# Nanobody mutants against a universal stress protein

The target is the universal stress protein of Pelotomaculum sp. PtaB.Bin104.

Target sequence: MYDKILVAFDNGNQSQKALDNAIKLARSLKSKISIVTSFNISDYTLSFGEVAVRKEIEDQTRSHIEEILKSAAEKVAQEGIEVNTEILYGTPGEAIAQYAKDKNVNLIVIGSNNRNAIGRMFLGSVSNYVVHHAQRPVLVIRE

Starting nanobody, numbered sequentially along the chain: QVQLVESGGGLVQPGRSLRLSCAASGYPVSRYVMAWYRQAPGKQRELVASILTSGKTPYADSVKGRFTISRDNGKNTVYLQMNSLKPEDTAVYYCNVLNMSYWGQGTQVTVSS

Co-folded model of the target and the binder:
């Protein structure tokens, strides 16, 4: 039984499809949904990496992520599903896998994230990491 | 649906210029920190330039003074003007919202004599 479903969400097309699939599953299984977005502040290596510039980037990105998560959570709640949201810090794949372990998540639902130059789907770095390293079932949404 | 389409790449000689475009649909580029990344063969993808909602434009040291990021909110498009191109700039270039894992196909830039 999948009581707790985790959705990795960045408001892109694949993560929207992941959320939609998670909603369908949760309705059938009477599951709860956690929606997470990862935010890796250690990637700020640009030449304007002054503390003030880094903080401005961090604040704007955090504010945007909060807005995205609120909107996604409202969509889930409209379906009568218990939902929570969380911003995860650090390397995205690692943070998602660790959160799933720490919260005893039963299923991770994540998008494939990329297509190659000829339009074929392939796993992005985040979904690839989660599939290989998460100790929980992973559903990858490819369409 | 949210889509990002990169274009404007090509084969050019060292010292020449190219202008890359990133057309977004599904969300306004003015509301996000937009960024250009690049990935050379055998290397990890690296952040090249970003444009904040305030209009500030931080750059990687390797491109500072040569590359300019800009956006046109009316066309919902982000640009990367690349001047004084070097062979080391050869890569597939991608645009994205900063810290998002969604990626388009990118646009190939090849700088060779």
């Amino acid at each position: 039984m999948y009581d707790k479903i985790l959705v990795a969400f960045d408001n892109g097309n694949q993560s929207q499809k992941a959320l939609d699939n998670a909603i369908k599953l949760a309705r059938s299984l009477k599951s709860k949904i956690s929606i997470v977005t990862s935010f890796n502040i250690s990637d700020y290596t640009l030449s304007f990496g002054e503390v003030a510039v880094r903080k401005e980037i961090e604040d704007q990105t955090r504010s945007h992520i909060e807005e995205i998560l609120k909107s996604a959570a409202e969509k889930v709640a409209q379906e009568g599903i218990e939902v929570n949201t969380e911003i995860l810090y650090g390397t995205p794949g690692e943070a998602i896998a660790q959160y799933a372990k720490d919260k005893n998540v039963n299923l991770i639902v994540i998008g494939s994230n990329n297509r190659n130059a000829i339009g074929r789907m392939f796993l992005g770095s985040v979904s690839n990491y989660v599939v290989h390293h998460a100790q929980r079932p992973v559903l990858v949404i490819r369409e | 649906q949210v889509q990002l389409v990169e274009s404007g790449g090509g084969l050019v000689q060292p010292g020449r210029s190219l202008r890359l475009s990133c057309a977004a649909s599904g969300y306004p580029v003015s509301r996000y920190v937009m960024a250009w990344y690049r990935q050379a063969p055998g290397k990890q993808r690296e952040l090249v330039a970003s444009i904040l909602t305030s209009g500030k434009t931080p750059y990687a040291d390797s491109v500072k003074g040569r590359f300019t990021i800009s956006r046109d909110n009316g066309k919902n498009t982000v640009y990367l003007q690349m001047n004084s191109l070097k062979p080391e700039d050869t890569a597939v270039y991608y645009c994205n919202v900063l810290n998002m894992s969604y990626w388009g196909q990118g646009t190939q830039v090849t700088v060779s004599s």

All structures and outcomes here are computed predictions, not laboratory measurements.

## K56R+M100D

K56R+M100D outperforms the starting design in silico. In binder CDR3, M100 lies against target D10, whereas D100 hydrogen-bonds to target N11 and H64, polar partners suited to a carboxylate. In CDR2, K56 forms a salt bridge with target E56, but R56 only grazes that helix. The pose also moves, so neither mutation can take sole credit. This mutant becomes the current lead.

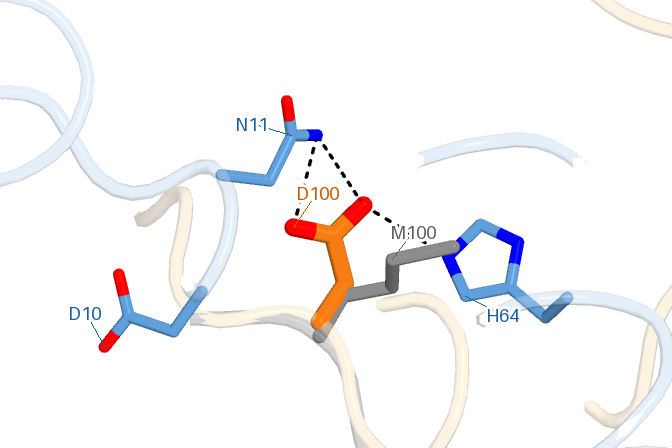
M100D near target D10, N11 and H64, with the old binder laid onto the new pose (old side chain gray, new orange, target residues blue). Only one of the repeated predictions is pictured each time, with dashes for its possible hydrogen bonds; the text follows the consensus of the predictions, so the two can differ.

## L98A+D100M

With L98A+D100M, the modelled interface deteriorates. The mutant has no reliable pose, so its contacts are unknown. In CDR3, alanine shortens the side chain resting on target Y44 and I57, and methionine cannot reproduce the aspartate's hydrogen bonds to target N11 and H64. Either loss could matter, and both mutations are dropped.

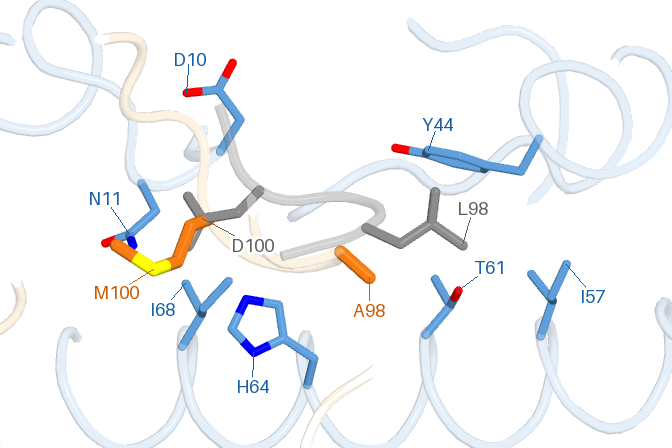
L98A+D100M laid onto the earlier pose, with target N11, Y44, I57 and H64.

## S50T+L52W

S50T+L52W is a poorer predicted binder than the current lead. In its CDR2, the lead has S50 against target F48 and L52 against target V53 and E56. Both replacements add bulk, tryptophan especially, and may crowd this surface, although no dependable pose emerges to show it. The lead stands.

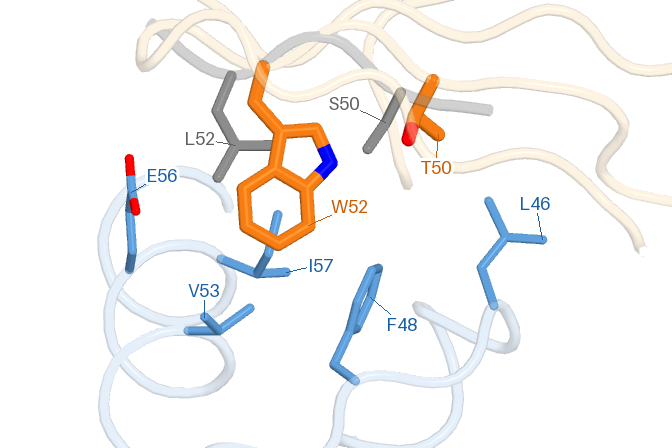
S50T+L52W with target F48, V53 and E56.

## R56L

R56L ties with the current lead in silico. The CDR2 arginine only brushes target E50, A52, V53 and E56. Leucine settles against target V53, while binder P58 loses its contact there. A positive charge therefore seems dispensable at this position, but the swap brings no gain and arginine stays.

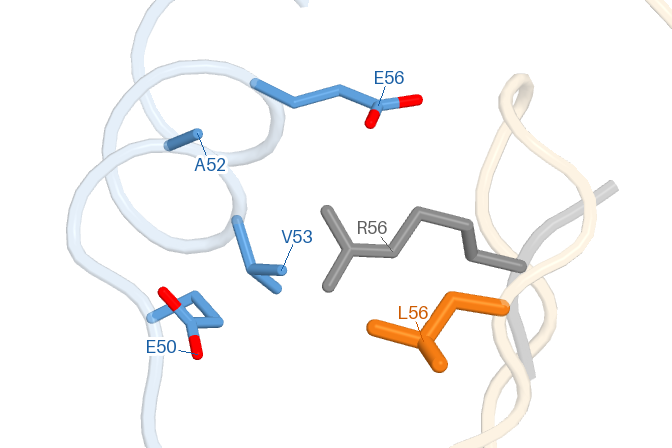
R56L beside target E50, A52, V53 and E56.

## L98P

L98P is expected to be a stronger binder. In CDR3, leucine contacts target Y44 and I57, while proline contacts Y44 and T61. As the pose adjusts, binder Y37 reaches target Y44 and binder N99 gains a hydrogen bond to the target S38 backbone, though the bond from binder Y32 to target E67 is lost. Proline may hold the loop in a useful shape while still offering the tyrosine a nonpolar ring. It joins the current lead.

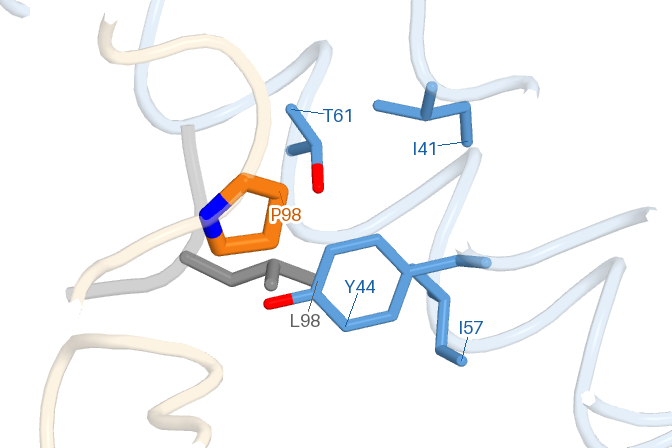
L98P with target Y44, I57 and T61.

## A35P+N99H

A35P+N99H underperforms in silico by a wide margin, and no trustworthy pose is found. In the current lead, A35 of CDR1 touches target Y44, and N99 of CDR3 hydrogen-bonds to the backbone of target S38 and N40. Proline could disturb the binder's strand, or histidine could be too large for the asparagine's niche. Neither is kept.

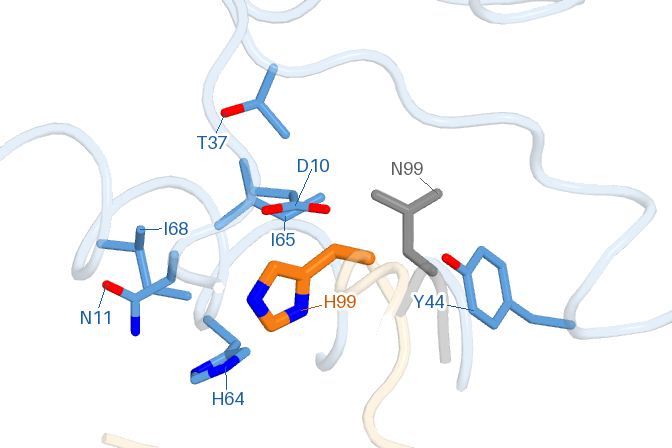
N99H among target D10, Y44, H64, I65 and I68.

## R31Y+Y102S

The modelled interface improves with R31Y+Y102S. In CDR1, R31 gives up a salt bridge to target E67, and its replacement merely skims target Q60. In CDR3, Y102 hardly reaches target R115, whereas S102 nestles against target N11. In the altered pose, binder Y32 regains its hydrogen bond to target E67 and binder D100 gains one to N11. The smaller residue may let CDR3 sit closer, though the two effects cannot be separated. Both mutations enter the current lead.

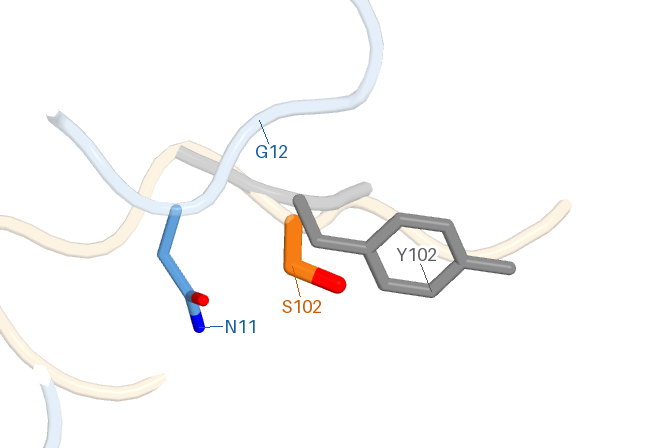
Y102S near target N11 and G12, with the old binder laid onto the new pose.

## L52S+T53K+V97M

L52S+T53K+V97M is expected to be a much weaker binder. In the current lead, CDR2 L52 covers target V53, E56 and I57, T53 hydrogen-bonds to target E56, and CDR3 V97 leans on target H64. Serine removes nonpolar surface, while lysine and methionine put long chains where short ones fit. With no credible pose, the cause remains open, and all are discarded.

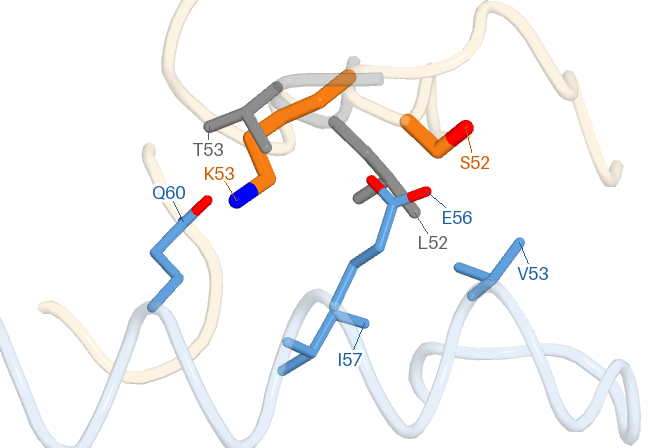
L52S+T53K with target V53, E56, I57 and Q60.

## L52F

On its own, L52F is inferior by the score. The phenylalanine in CDR2 keeps leucine's contacts with target V53, E56 and I57 and also reaches Y44. The contacts do not explain the decline, though a rigid ring may fit this helix face less comfortably. Leucine is retained.

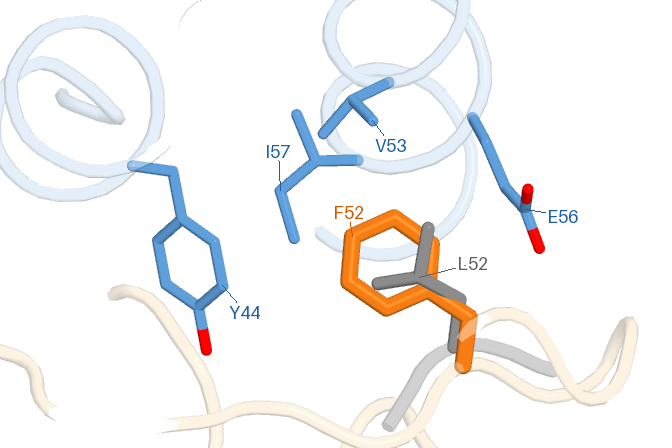
L52F with target Y44, V53, E56 and I57.

## Y32G+N99F

Y32G+N99F gives a poorer predicted binder. Glycine in CDR1 forfeits the tyrosine's hydrogen bond to target E67. In CDR3, phenylalanine trades the asparagine's bonds to the target backbone for packing against target D10, T37, Y44, I65 and I68. Binder A35 and Y37 also lose hold of target Y44. The added nonpolar contact apparently fails to offset these losses, and the current lead is unchanged.

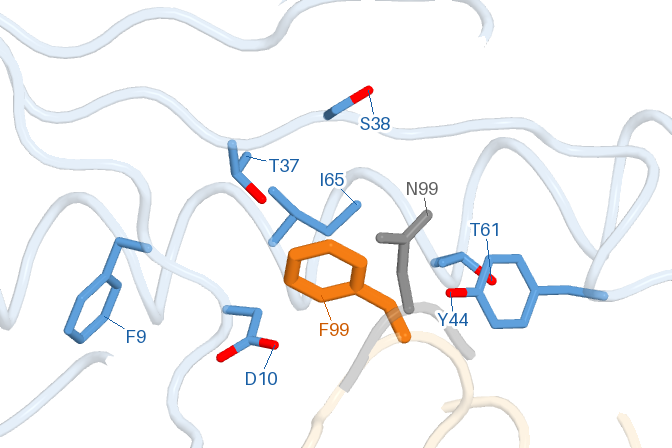
N99F among target D10, T37, S38, Y44 and I65.

## R56P

With R56P, the modelled interface deteriorates sharply. The CDR2 arginine now rests on target V53, but the proline mutant cannot be placed with confidence. Since leucine is tolerated here, lost charge is an unlikely explanation. More probably, proline's constrained backbone distorts CDR2. Arginine remains.

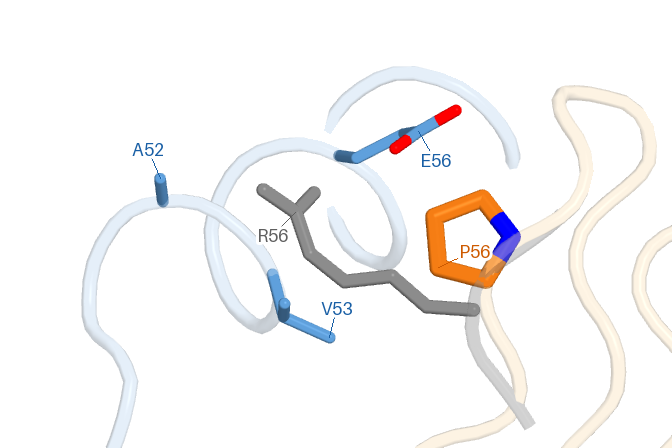
R56P beside target A52, V53 and E56.

## A35N+S54Y+S101D

A35N+S54Y+S101D is far inferior by the score and yields no convincing pose. In the current lead, A35 of CDR1 touches target Y44, while S54 of CDR2 and S101 of CDR3 hydrogen-bond to target E56 and D10, respectively. Small hydroxyl groups suit such carboxylates. Aspartate would probably repel D10, and the other replacements could crowd their sites. None is carried forward.

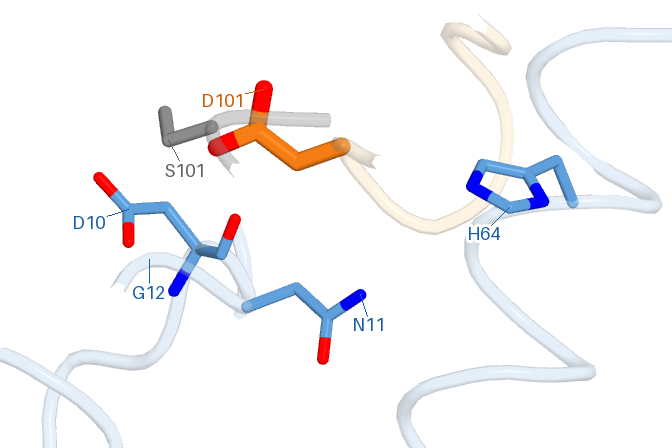
S101D laid onto the earlier pose, with target D10, N11, G12 and H64.

## V33M+P58Q+N99G

V33M+P58Q+N99G is a better predicted binder. In CDR1, M33 keeps valine's partners, target I57 and Q60. In CDR2, P58 touches target F48 and V53, whereas Q58 hydrogen-bonds to the backbone of target Y44 and L46 and lies against L46 and I57. In CDR3, G99 surrenders the asparagine's backbone bonds and makes only glancing contact.

The pose shifts, bringing binder framework L47 onto target L46 and adding a backbone hydrogen bond between binder T53 and target Q60. Glutamine's new bonds are a plausible source of the gain, but no mutant isolates them. All three mutations pass into the current lead.

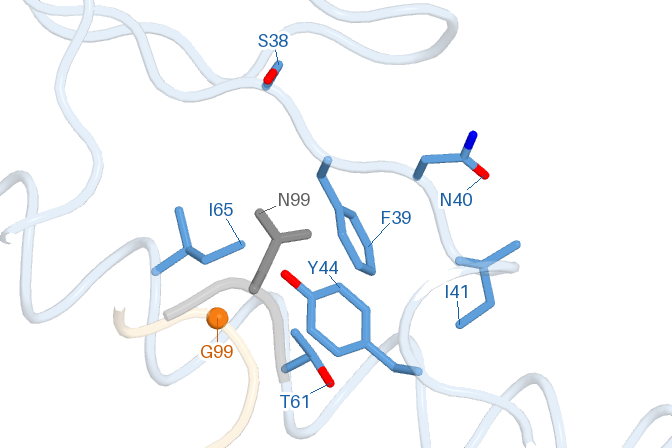
N99G with target S38, N40, Y44, T61 and I65.

## Y27L

Y27L leaves the predicted binding essentially unchanged. Neither side chain at this CDR1 position contacts the target consistently, which probably explains the indifference, although binder Y32 adds packing against target E67. Tyrosine stays.

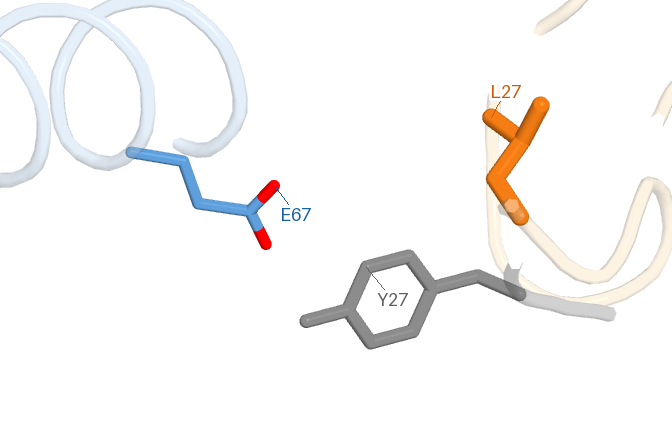
Y27L shown with target E67.

## Y59L

By the score, Y59L is level with the current lead. Tyrosine and leucine alike only graze target L46, so this CDR2 side chain seems to contribute little. The mutation is not adopted.

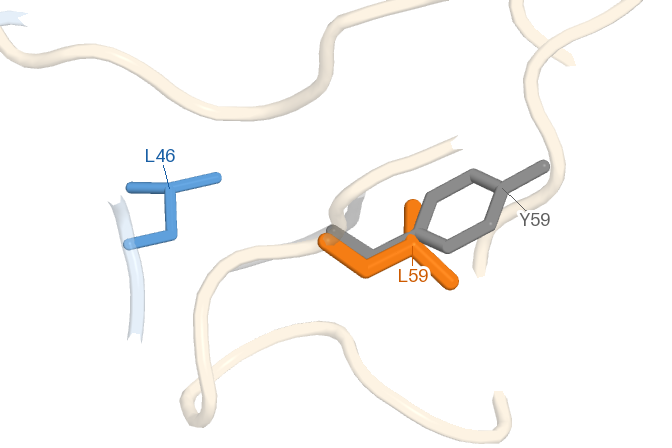
Y59L beside target L46.

## L52I+G99I+D100N

L52I+G99I+D100N underperforms heavily in silico. In CDR2, I52 preserves leucine's contacts with target E56 and I57. In CDR3, I99 packs against target Y44, H64, I65 and I68, which glycine only brushes. N100, however, has no lasting contact, so the aspartate's hydrogen bonds to target N11 and H64 vanish. Lost charge may be responsible, or the bulkier neighbour may displace the loop. The current lead is kept.

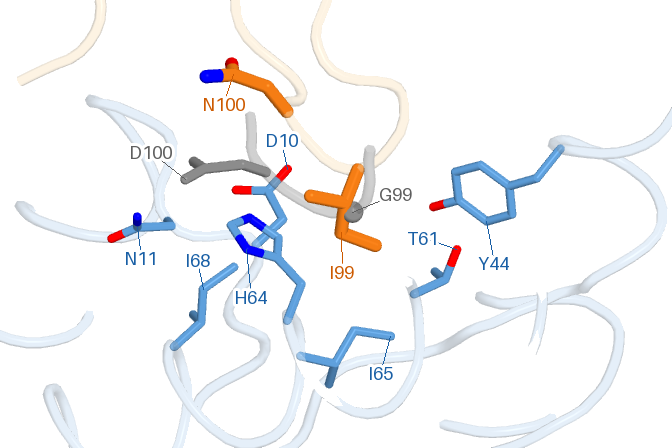
G99I+D100N with target N11, Y44, H64, I65 and I68.

## P28T+Y59L

The modelled interface holds steady with P28T+Y59L. Position 28 in CDR1 has no persistent target contact as either residue, and position 59 in CDR2 again just skims target L46. Both appear peripheral, and neither mutation is kept.

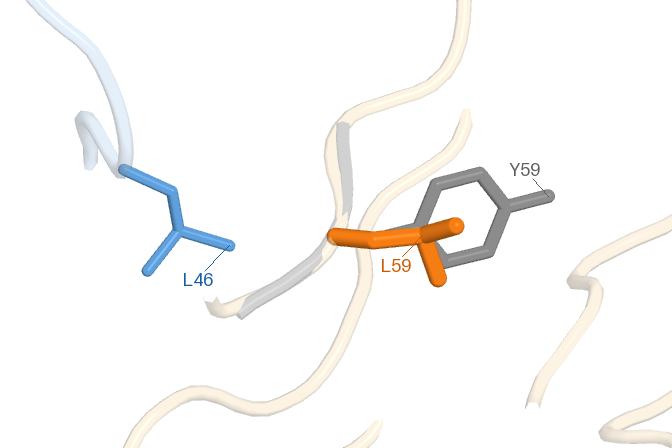
Y59L, from the double mutant, near target L46.

## M33I

M33I is expected to be a weaker binder. Both CDR1 side chains lie against target I57 and Q60, so the contacts alone do not account for the difference. Flexible, unbranched methionine may follow the helix surface better than beta-branched isoleucine. Methionine stays.

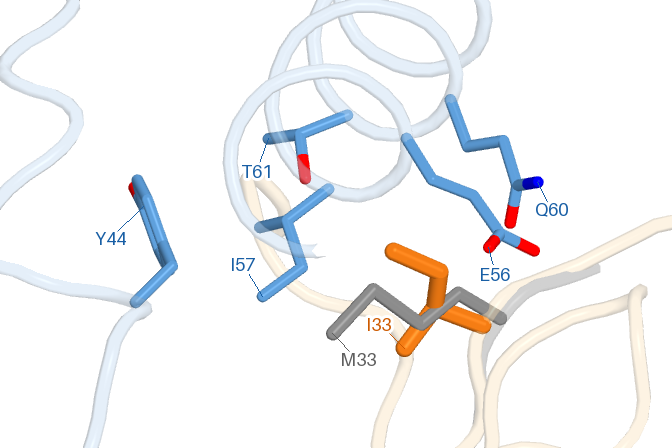
M33I with target Y44, E56, I57, Q60 and T61.

## The final design

The best design overall carries R31Y+V33M+K56R+P58Q+L98P+N99G+M100D+Y102S. It is a far better predicted binder than the starting nanobody, and its interface is modelled with confidence.

Final sequence: QVQLVESGGGLVQPGRSLRLSCAASGYPVSYYMMAWYRQAPGKQRELVASILTSGRTQYADSVKGRFTISRDNGKNTVYLQMNSLKPEDTAVYYCNVPGDSSWGQGTQVTVSS

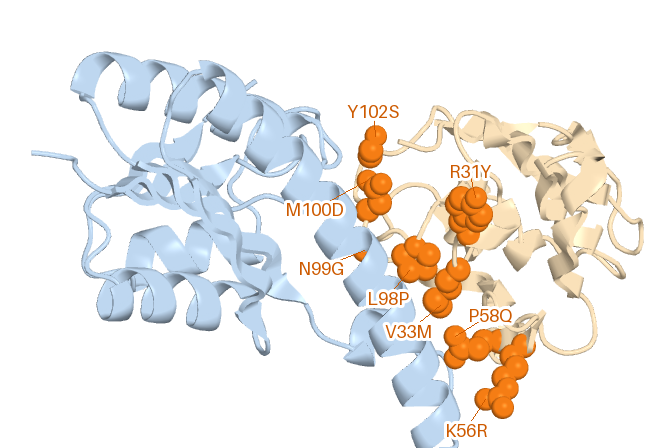
The final complex, with the target pale blue, the binder pale orange and the side chains that differ from the start as orange spheres.

## What this target wants from a binder

At the target's D10 and N11 loop and the nearby H64, the predictions favor short polar residues in CDR3: D100 bonding to N11 and H64, S101 bonding to D10, and S102 against N11. Binder V97 and Y32 also rest on target H64, with Y32 hydrogen-bonding to E67.

Along the target helix from V53 to Q60, they favor medium nonpolar side chains, binder L52 and M33, over I57, and small hydroxyl residues, binder T53 and S54, for Q60 and E56. Around target Y44 and L46, the favored arrangement combines packing from binder P98 and L47 with Q58, whose amide bonds to the target backbone. Several of these preferences rest on combined mutations or retained starting residues, and are less certain than those for P98, L52 and M33.

The predictions disfavor proline at binder position 56, an aromatic ring at 52 and isoleucine at 33. Mutants that replace D100, put a bulky residue at 99 or an acid at 101 also fare worse, though always alongside other changes. Binder positions 27, 28 and 59 tolerate the substitutions tried, and the starting salt bridges from 31 and 56 appear expendable. Additional contacts do not by themselves raise predicted affinity, and side chains of the right size and shape seem to matter more.